Scientist: The target is a DUF302 domain-containing protein from Burkholderiaceae: MTTQPEPSAAPPSTALTLPSRHDFQTTVIRLKEALAASGITLFADIDQAAAAREAGMALRPTRLFLFGNPKAGTPVMVANPLAALELPLRAVIWEDDEHAVHLTYHDVTKTLGGVYRVDPSIYAPLSRMPGLLQRIVDED

The starting nanobody is: QLQLVESGGGLVQAGGSLRLSCTASGSLDRMGWFRQGPGKEREFVAVIRLSNGKTIYVDSVKGRFTISRDNAKNTLYLQMNSLKSEDTAVYYCAAIDVSDLKRYYWGKGTRVTVSS

This is the structural model for those sequences.
């Protein structure tokens, strides 16, 4: 499992990166299937590579997804209105220079719990997101 | 090689019904229907996981479309009822082979046109 940052890399961050066992297109499809199956709304699908091409620039495949459920997110923003900077949740599916596919997202314990000081009991429904995202990138 | 052959597309009036069929070979993990409307990206419509029969639908078709499989005939179906003009698209059968979980394999597509 490649969720650990490289020791010689950047300073500690809230981001977790999962390697995908699927190609880029299939990883995107599996994310959308998983959100639909879980009743999670997909608010945005932003093709950053396409946006770069429209600007006359090149970017390797990179898609940003904003997703959530108001029932889970609203109590968090009631507890701390500034947490709205972290909601809805987001994940990036991206391809590296060796063409390996990755899914990167923020650890809500570090962001909502650590930065925004929201009580774990309030953001608990969002803590299930890592398991969902792991299934998207796995062979099952 | 995995091959997927769709049939059943055609012209139908709004409110009508069509049934799409897809024959497939091989040992499959997952099968589904996708569609691509004019000027749009290909979108997920319905998927069935063959190990447990669980189905997943995009919200816009829930209650109107039913995905099913006849294992004896190696055939995937999509029953489309209460068709709307926004359902007009090329419909693709797709599958993930158990031996190659990295990618979906795609059929050539079958055109569905819903007239108002």
């Amino acid at each position: 499992m490649t969720t650990q940052p490289e020791p010689s890399a950047a300073p500690p961050s809230t981001a977790l990166t999962l390697p995908s066992r699927h190609d880029f297109q299939t990883t995107v499809i599996r994310l959308k299937e998983a959100l639909a199956a879980s009743g999670i709304t997909l608010f945005a699908d932003i093709d950053q590579a396409a946006a770069a091409r429209e600007a006359g620039m090149a970017l390797r495949p990179t898609r940003l997804f904003l997703f959530g459920n108001p029932k889970a997110g609203t109590p968090v923003m009631v507890a701390n209105p500034l947490a709205a900077l972290e909601l809805p949740l987001r994940a990036v599916i991206w391809e590296d220079d060796e063409h390996a596919v990755h899914l990167t997202y923020h650890d809500v314990t570090k962001t909502l719990g650590g930065v925004y000081r929201v009580d774990p009991s309030i953001y608990a429904p969002l803590s299930r997101m890592p398991g969902l995202l792991q299934r998207i990138v796995d062979e099952d | 090689q995995l091959q997927l052959v769709e049939s059943g597309g055609g012209l139908v009036q709004a409110g009508g019904s069509l049934r799409l069929s897809c024959t497939a070979s091989g040992s499959l993990d997952r099968m589904g229907w996708f569609r691509q409307g004019p000027g749009k990206e290909r979108e997920f419509v319905a998927v069935i996981r063959l190990s447990n029969g669980k189905t997943i639908y995009v919200d816009s078709v829930k209650g109107r479309f039913t995905i099913s499989r006849d294992n004896a005939k190696n055939t995937l179906y999509l029953q489309m009822n209460s068709l709307k003009s926004e359902d007009t698209a090329v419909y693709y059968c797709a599958a993930i082979d158990v031996s190659d979980l990295k990618r979906y394999y795609w059929g050539k597509g079958t055109r569905v046109t819903v007239s108002s």

Where do they meet?

Colleague: Numbering each chain sequentially, without an antibody scheme, the target site covers helical residues T26, I29, R30, K32, E33, A36 and A37, strand residues D45 and R63, and loop residues R21 to D23, E139 and D140. All structures and binding effects here are computed, and none is measured in a laboratory.

Scientist: Each trial is compared with the best so far, the working design. What does the binder swap K102Q do?

Colleague: It ranks far lower. In CDR3, K102 hydrogen-bonds to target D23, backbone to backbone, and has a backbone hydrogen bond with target T26. Glutamine leaves no reliable pose. Backbone bonds alone don't explain that, but losing a positive charge near D23 might.

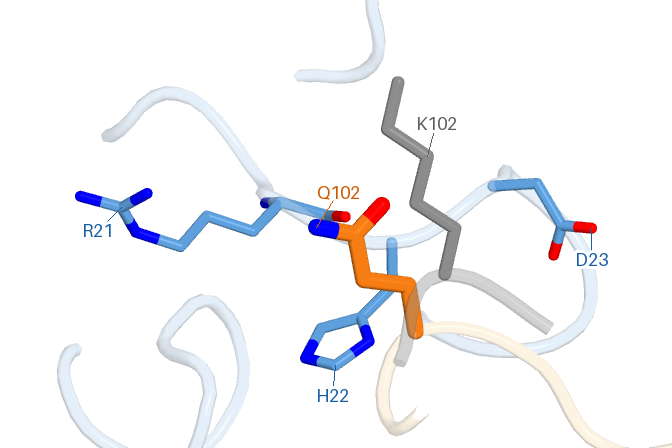
K102Q is shown with the old side chain gray, the new one orange, and target R21, H22 and D23 blue. Throughout, dashed lines are the polar contacts of just the one model drawn; the discussion ignores those that don't recur across predictions.

Scientist: And Y104Q, in the same loop?

Colleague: The calculation strongly disfavors it. The tyrosine rests against target T26 and I29 and hydrogen-bonds to T26 and E33. With glutamine, the binder cannot be placed with confidence, probably because a flexible amide cannot replace the ring's packing.

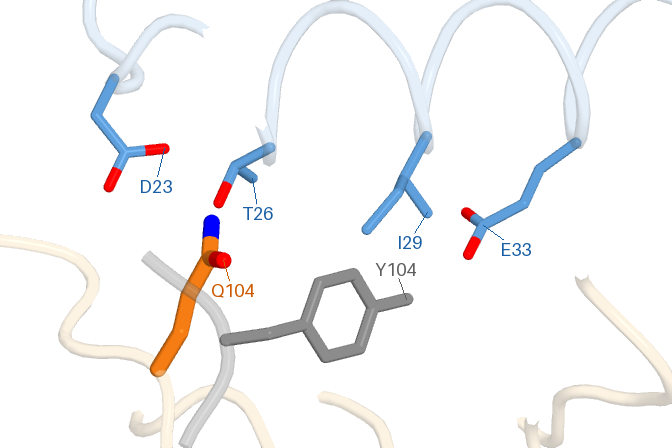
Y104Q is laid onto the earlier pose beside target D23, T26, I29 and E33.

Scientist: What about I96Q?

Colleague: The ranking hardly moves, so I96 stays. This early CDR3 residue only grazes target T26 and R30. Glutamine adds a hydrogen bond to that arginine, with no evident benefit.

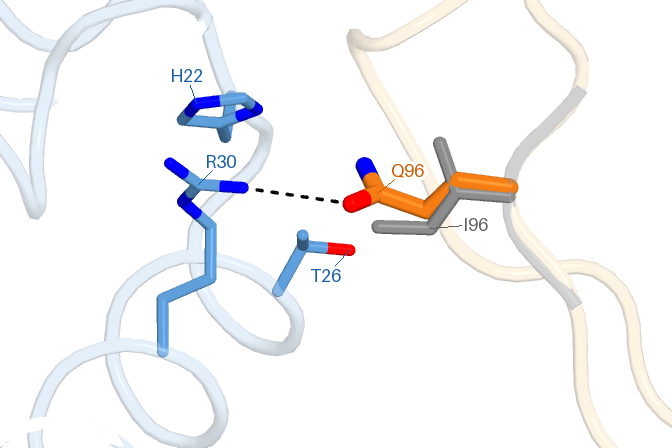
I96Q appears with target H22, T26 and R30.

Scientist: How does R30Q fare, in the binder's CDR1?

Colleague: It ranks much lower. Binder R30 sits near the like charge of target R30 but forms a salt bridge with target E33. Glutamine gives no dependable pose, suggesting that the bridge outweighs the repulsion.

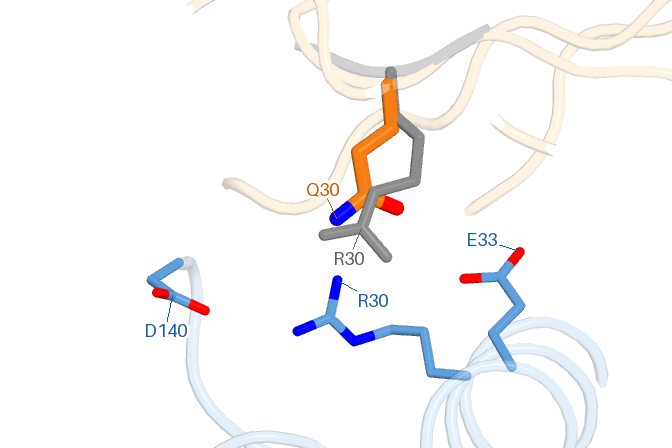
R30Q is overlaid on the earlier pose with target R30, E33 and D140.

Scientist: What happens with R103E?

Colleague: It is heavily disfavored. Binder R103 only brushes target D23 and T26, yet the variant has no settled pose. Those light contacts don't account for the drop, though glutamate might repel D23.

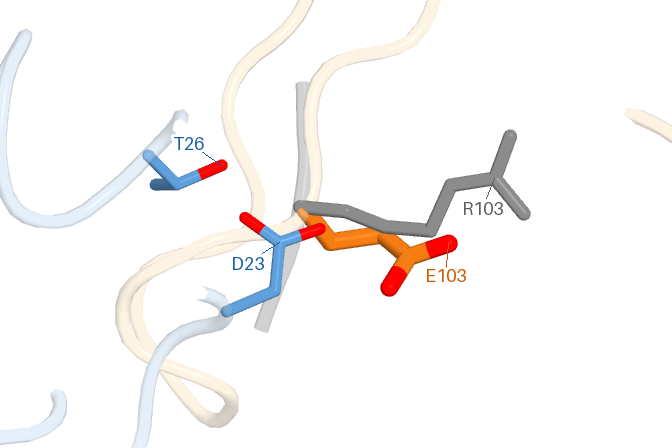
R103E is placed on the earlier pose near target D23 and T26.

Scientist: And I56Y, just past CDR2?

Colleague: That ranks far lower. The isoleucine lies against target A36 and A37, a small nonpolar patch on the helix. Tyrosine yields no trustworthy pose, perhaps because its ring is too bulky there.

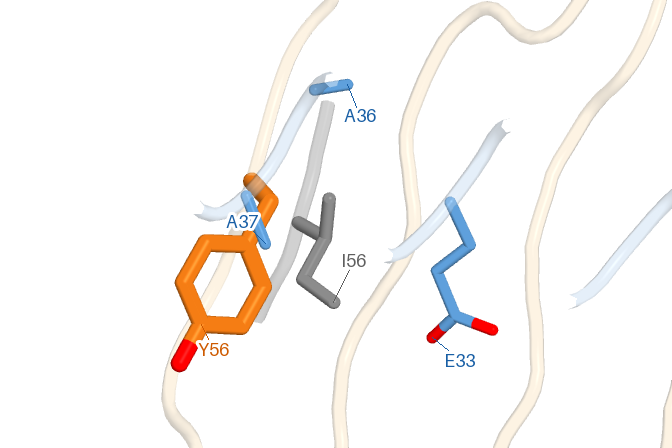
I56Y is drawn with target E33, A36 and A37.

Scientist: What about I56Q?

Colleague: The calculation strongly disfavors this too. Packing against the two target alanines gives way to an uncertain pose. Glutamine is much nearer isoleucine's size, so nonpolar character and shape probably matter beyond bulk.

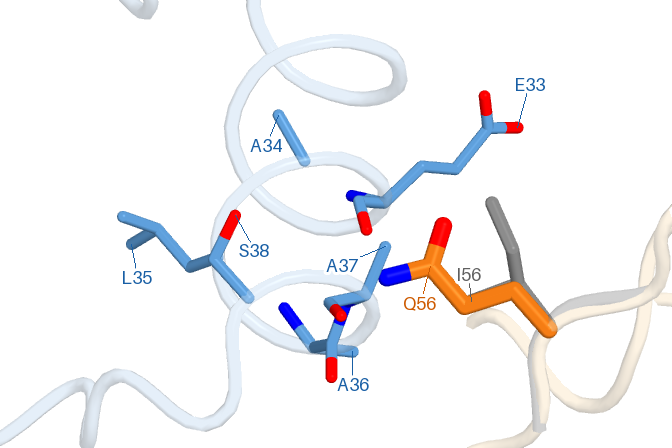
I56Q is laid onto the earlier pose beside target E33 through S38.

Scientist: How does R49K compare?

Colleague: It ranks higher and enters the working design. At this CDR2 position, arginine and lysine both form a salt bridge with target D140, so the contacts don't explain the gain.

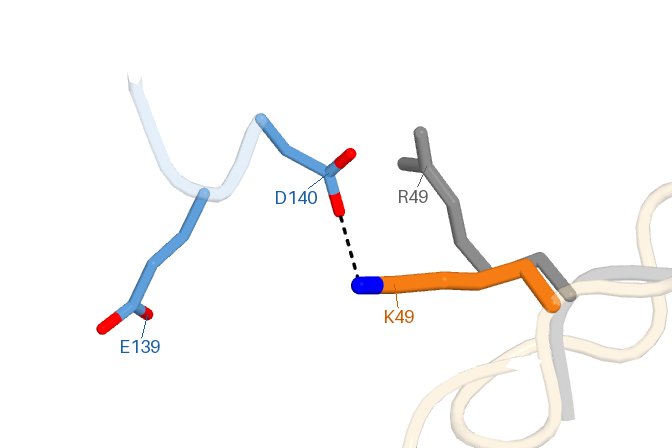
R49K appears beside target E139 and D140.

Scientist: And D29S, in CDR1?

Colleague: The calculation favors it, and it is carried forward with K49. The aspartate has no stable target contact, while serine lightly touches target D140. Removing a negative charge near that acidic residue plausibly helps, even though binder K102 loses its backbone bond with target T26.

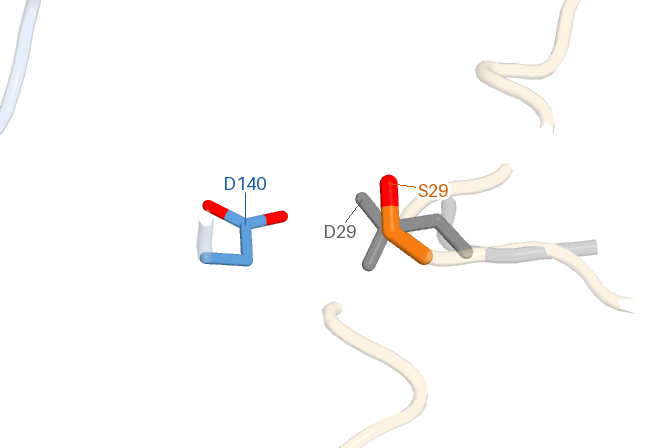
D29S is shown with target D140.

Scientist: What does R103P do?

Colleague: It ranks far below the working design. Arginine's contact with target D23 and T26 is slight, but proline leaves no reliable pose. It may distort the CDR3 backbone between binder K102 and Y104. Like R103E, it also removes a positive charge.

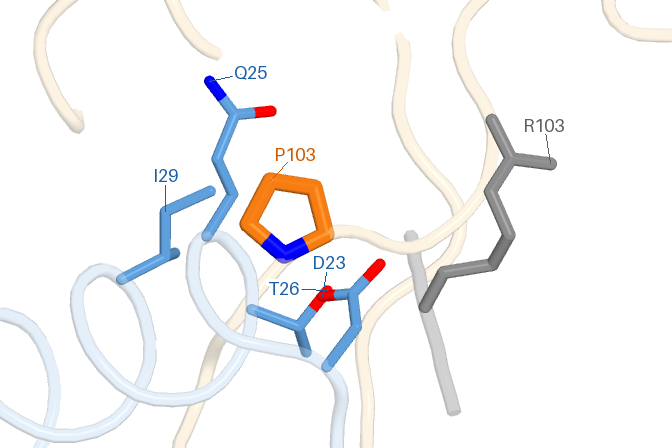
R103P is overlaid on the earlier pose with target D23, Q25, T26 and I29.

Scientist: And N52G, in CDR2?

Colleague: It ranks about level, and N52 remains. Neither residue keeps a lasting contact with the target, which fits the lack of effect.

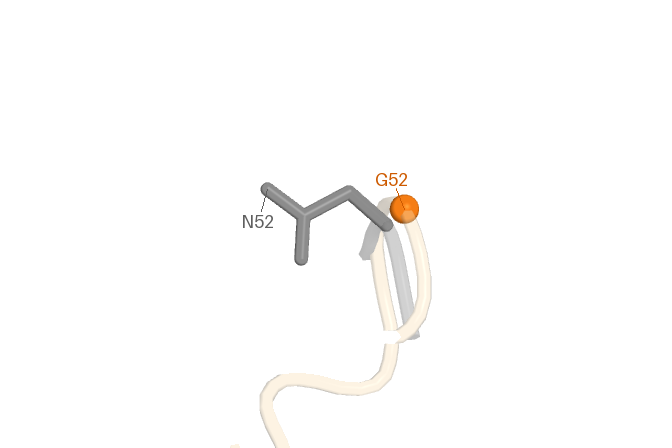
N52G is shown with no target residue near enough to draw.

Scientist: What comes of S29Y?

Colleague: It ranks lower, so serine stays. Where serine only grazes target D140, tyrosine presses against it and adds a hydrogen bond. The extra contact doesn't explain the decline, though shielding a charged group from water can be costly.

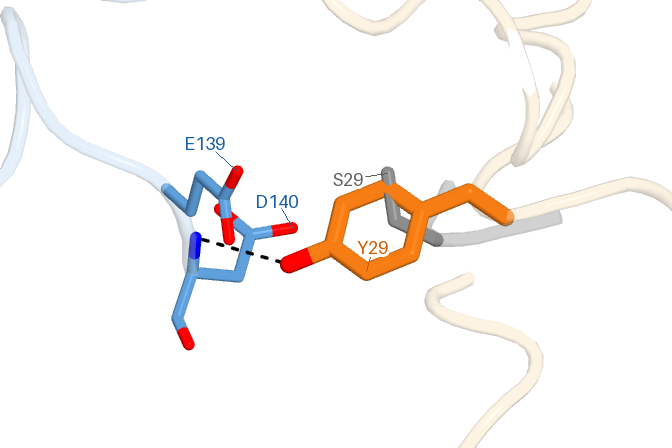
S29Y is drawn near target E139 and D140.

Scientist: How about K102R?

Colleague: The calculation has no real preference, and K102 is retained. Arginine preserves the backbone bond with target D23 and adds some packing there. Set beside K102Q, this suggests that positive charge matters more than which residue supplies it.

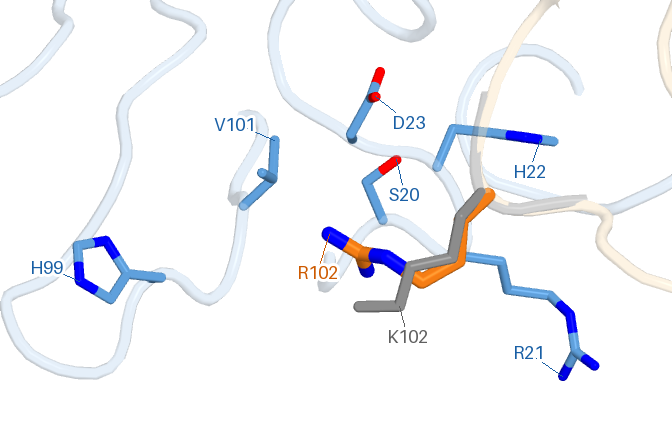
K102R appears with target S20 through D23, H99 and V101.

Scientist: And Y104S?

Colleague: It is strongly disfavored. In the working design, the tyrosine lies across target T26, I29 and E33 and keeps its hydrogen bonds. Serine produces no convincing pose, so a hydroxyl without the ring's reach and surface seems insufficient.

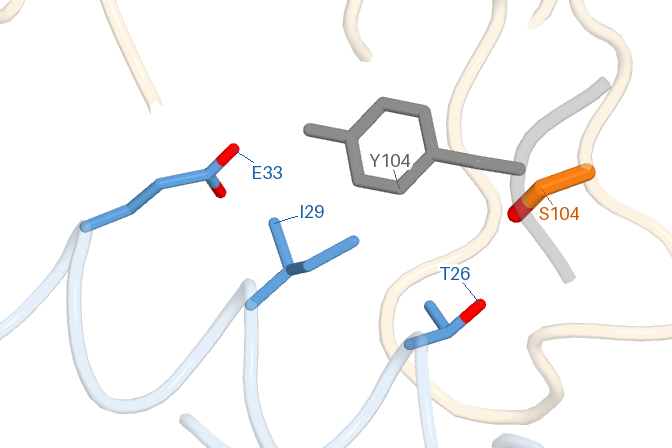
Y104S is placed on the earlier pose beside target T26, I29 and E33.

Scientist: Where does I56R rank?

Colleague: Far lower. Arginine keeps contact with target A37 and hydrogen-bonds to its backbone and to target S38, but gives up the packing on A36. Elsewhere, the salt bridges from binder R30 to target D140 and from binder E41 to target R63 disappear, and binder F44 trades target K32 for A37. Binder S29 and R30 pick up other contacts with D140, apparently too little to offset the rearrangement.

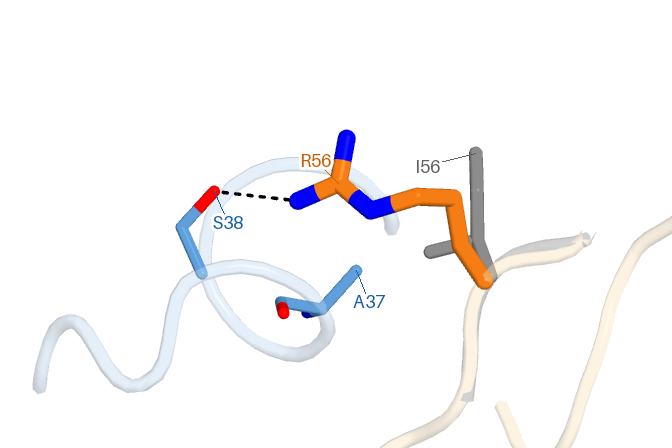
I56R is shown near target A37 and S38, with the old binder laid onto the new pose.

Scientist: What about L101S, in CDR3?

Colleague: This swap is favored and joins the working design. Serine keeps leucine's backbone hydrogen bond with target H22 and its packing against target E139, and adds a hydrogen bond to E139. A small polar side chain probably suits that acidic neighbor better than a greasy one.

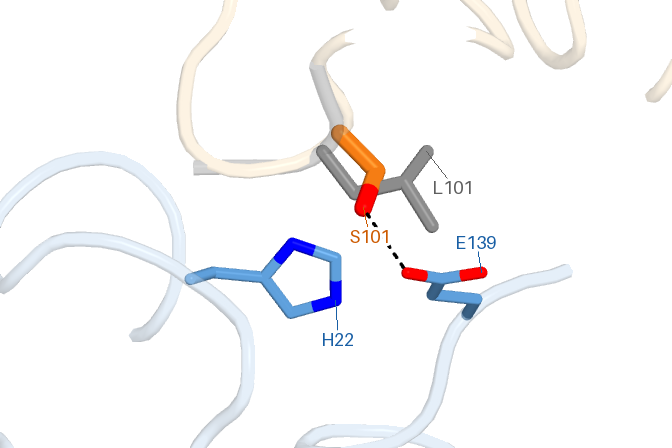
L101S is drawn with target H22 and E139.

Scientist: And K49Y?

Colleague: It ranks much lower, so lysine stays. By now K49 only skims target D140, and tyrosine holds no steady contact at all. Binder S29 gains a hydrogen bond to D140, but binder S101 loses its bond and packing with target E139. A positive charge near this acidic pair may help even without a close bridge.

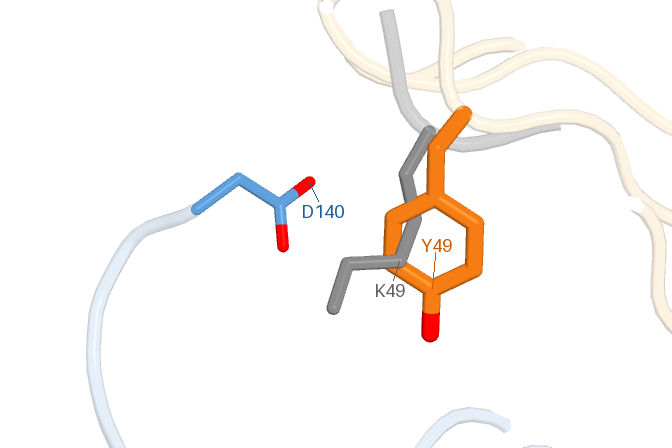
K49Y appears with target D140.

Scientist: Which design is best overall?

Colleague: D29S+R49K+L101S, which ranks far higher than the start and has a confidently predicted interface: QLQLVESGGGLVQAGGSLRLSCTASGSLSRMGWFRQGPGKEREFVAVIKLSNGKTIYVDSVKGRFTISRDNAKNTLYLQMNSLKSEDTAVYYCAAIDVSDSKRYYWGKGTRVTVSS

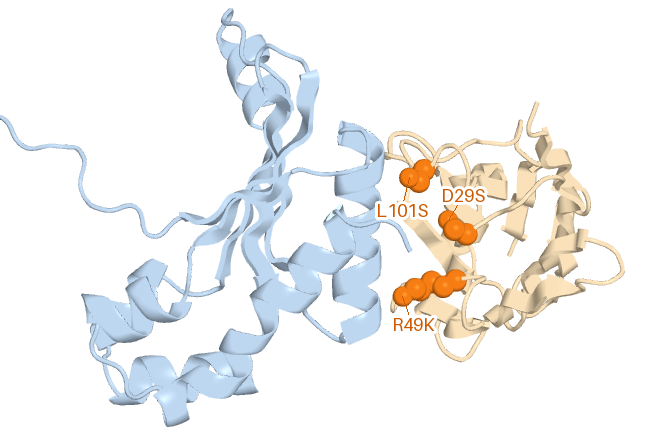
The final complex shows the target in pale blue and the binder in pale orange, with the side chains changed by D29S+R49K+L101S as orange spheres.

Scientist: What does this target want from a binder?

Colleague: Along the target helix, the predictions favor binder Y104 for aromatic packing and hydrogen bonding, binder R30 for salt bridges to target E33 and nearby D140, and the nonpolar binder I56 against the alanines. Binder F34, F44, V47 and W106 add packing, and E41 pairs with target R63, though no trial tests these.

Near target D23, the calculation prefers lysine or arginine at binder position 102 and arginine at 103. Near target E139 and D140, it favors lysine at binder position 49 and small, polar serines at 29 and 101. It disfavors removing those positive charges, losing the ring at 104, putting polar or bulky residues at 56, or placing aspartate or tyrosine at 29. An added hydrogen bond alone does not ensure better predicted binding.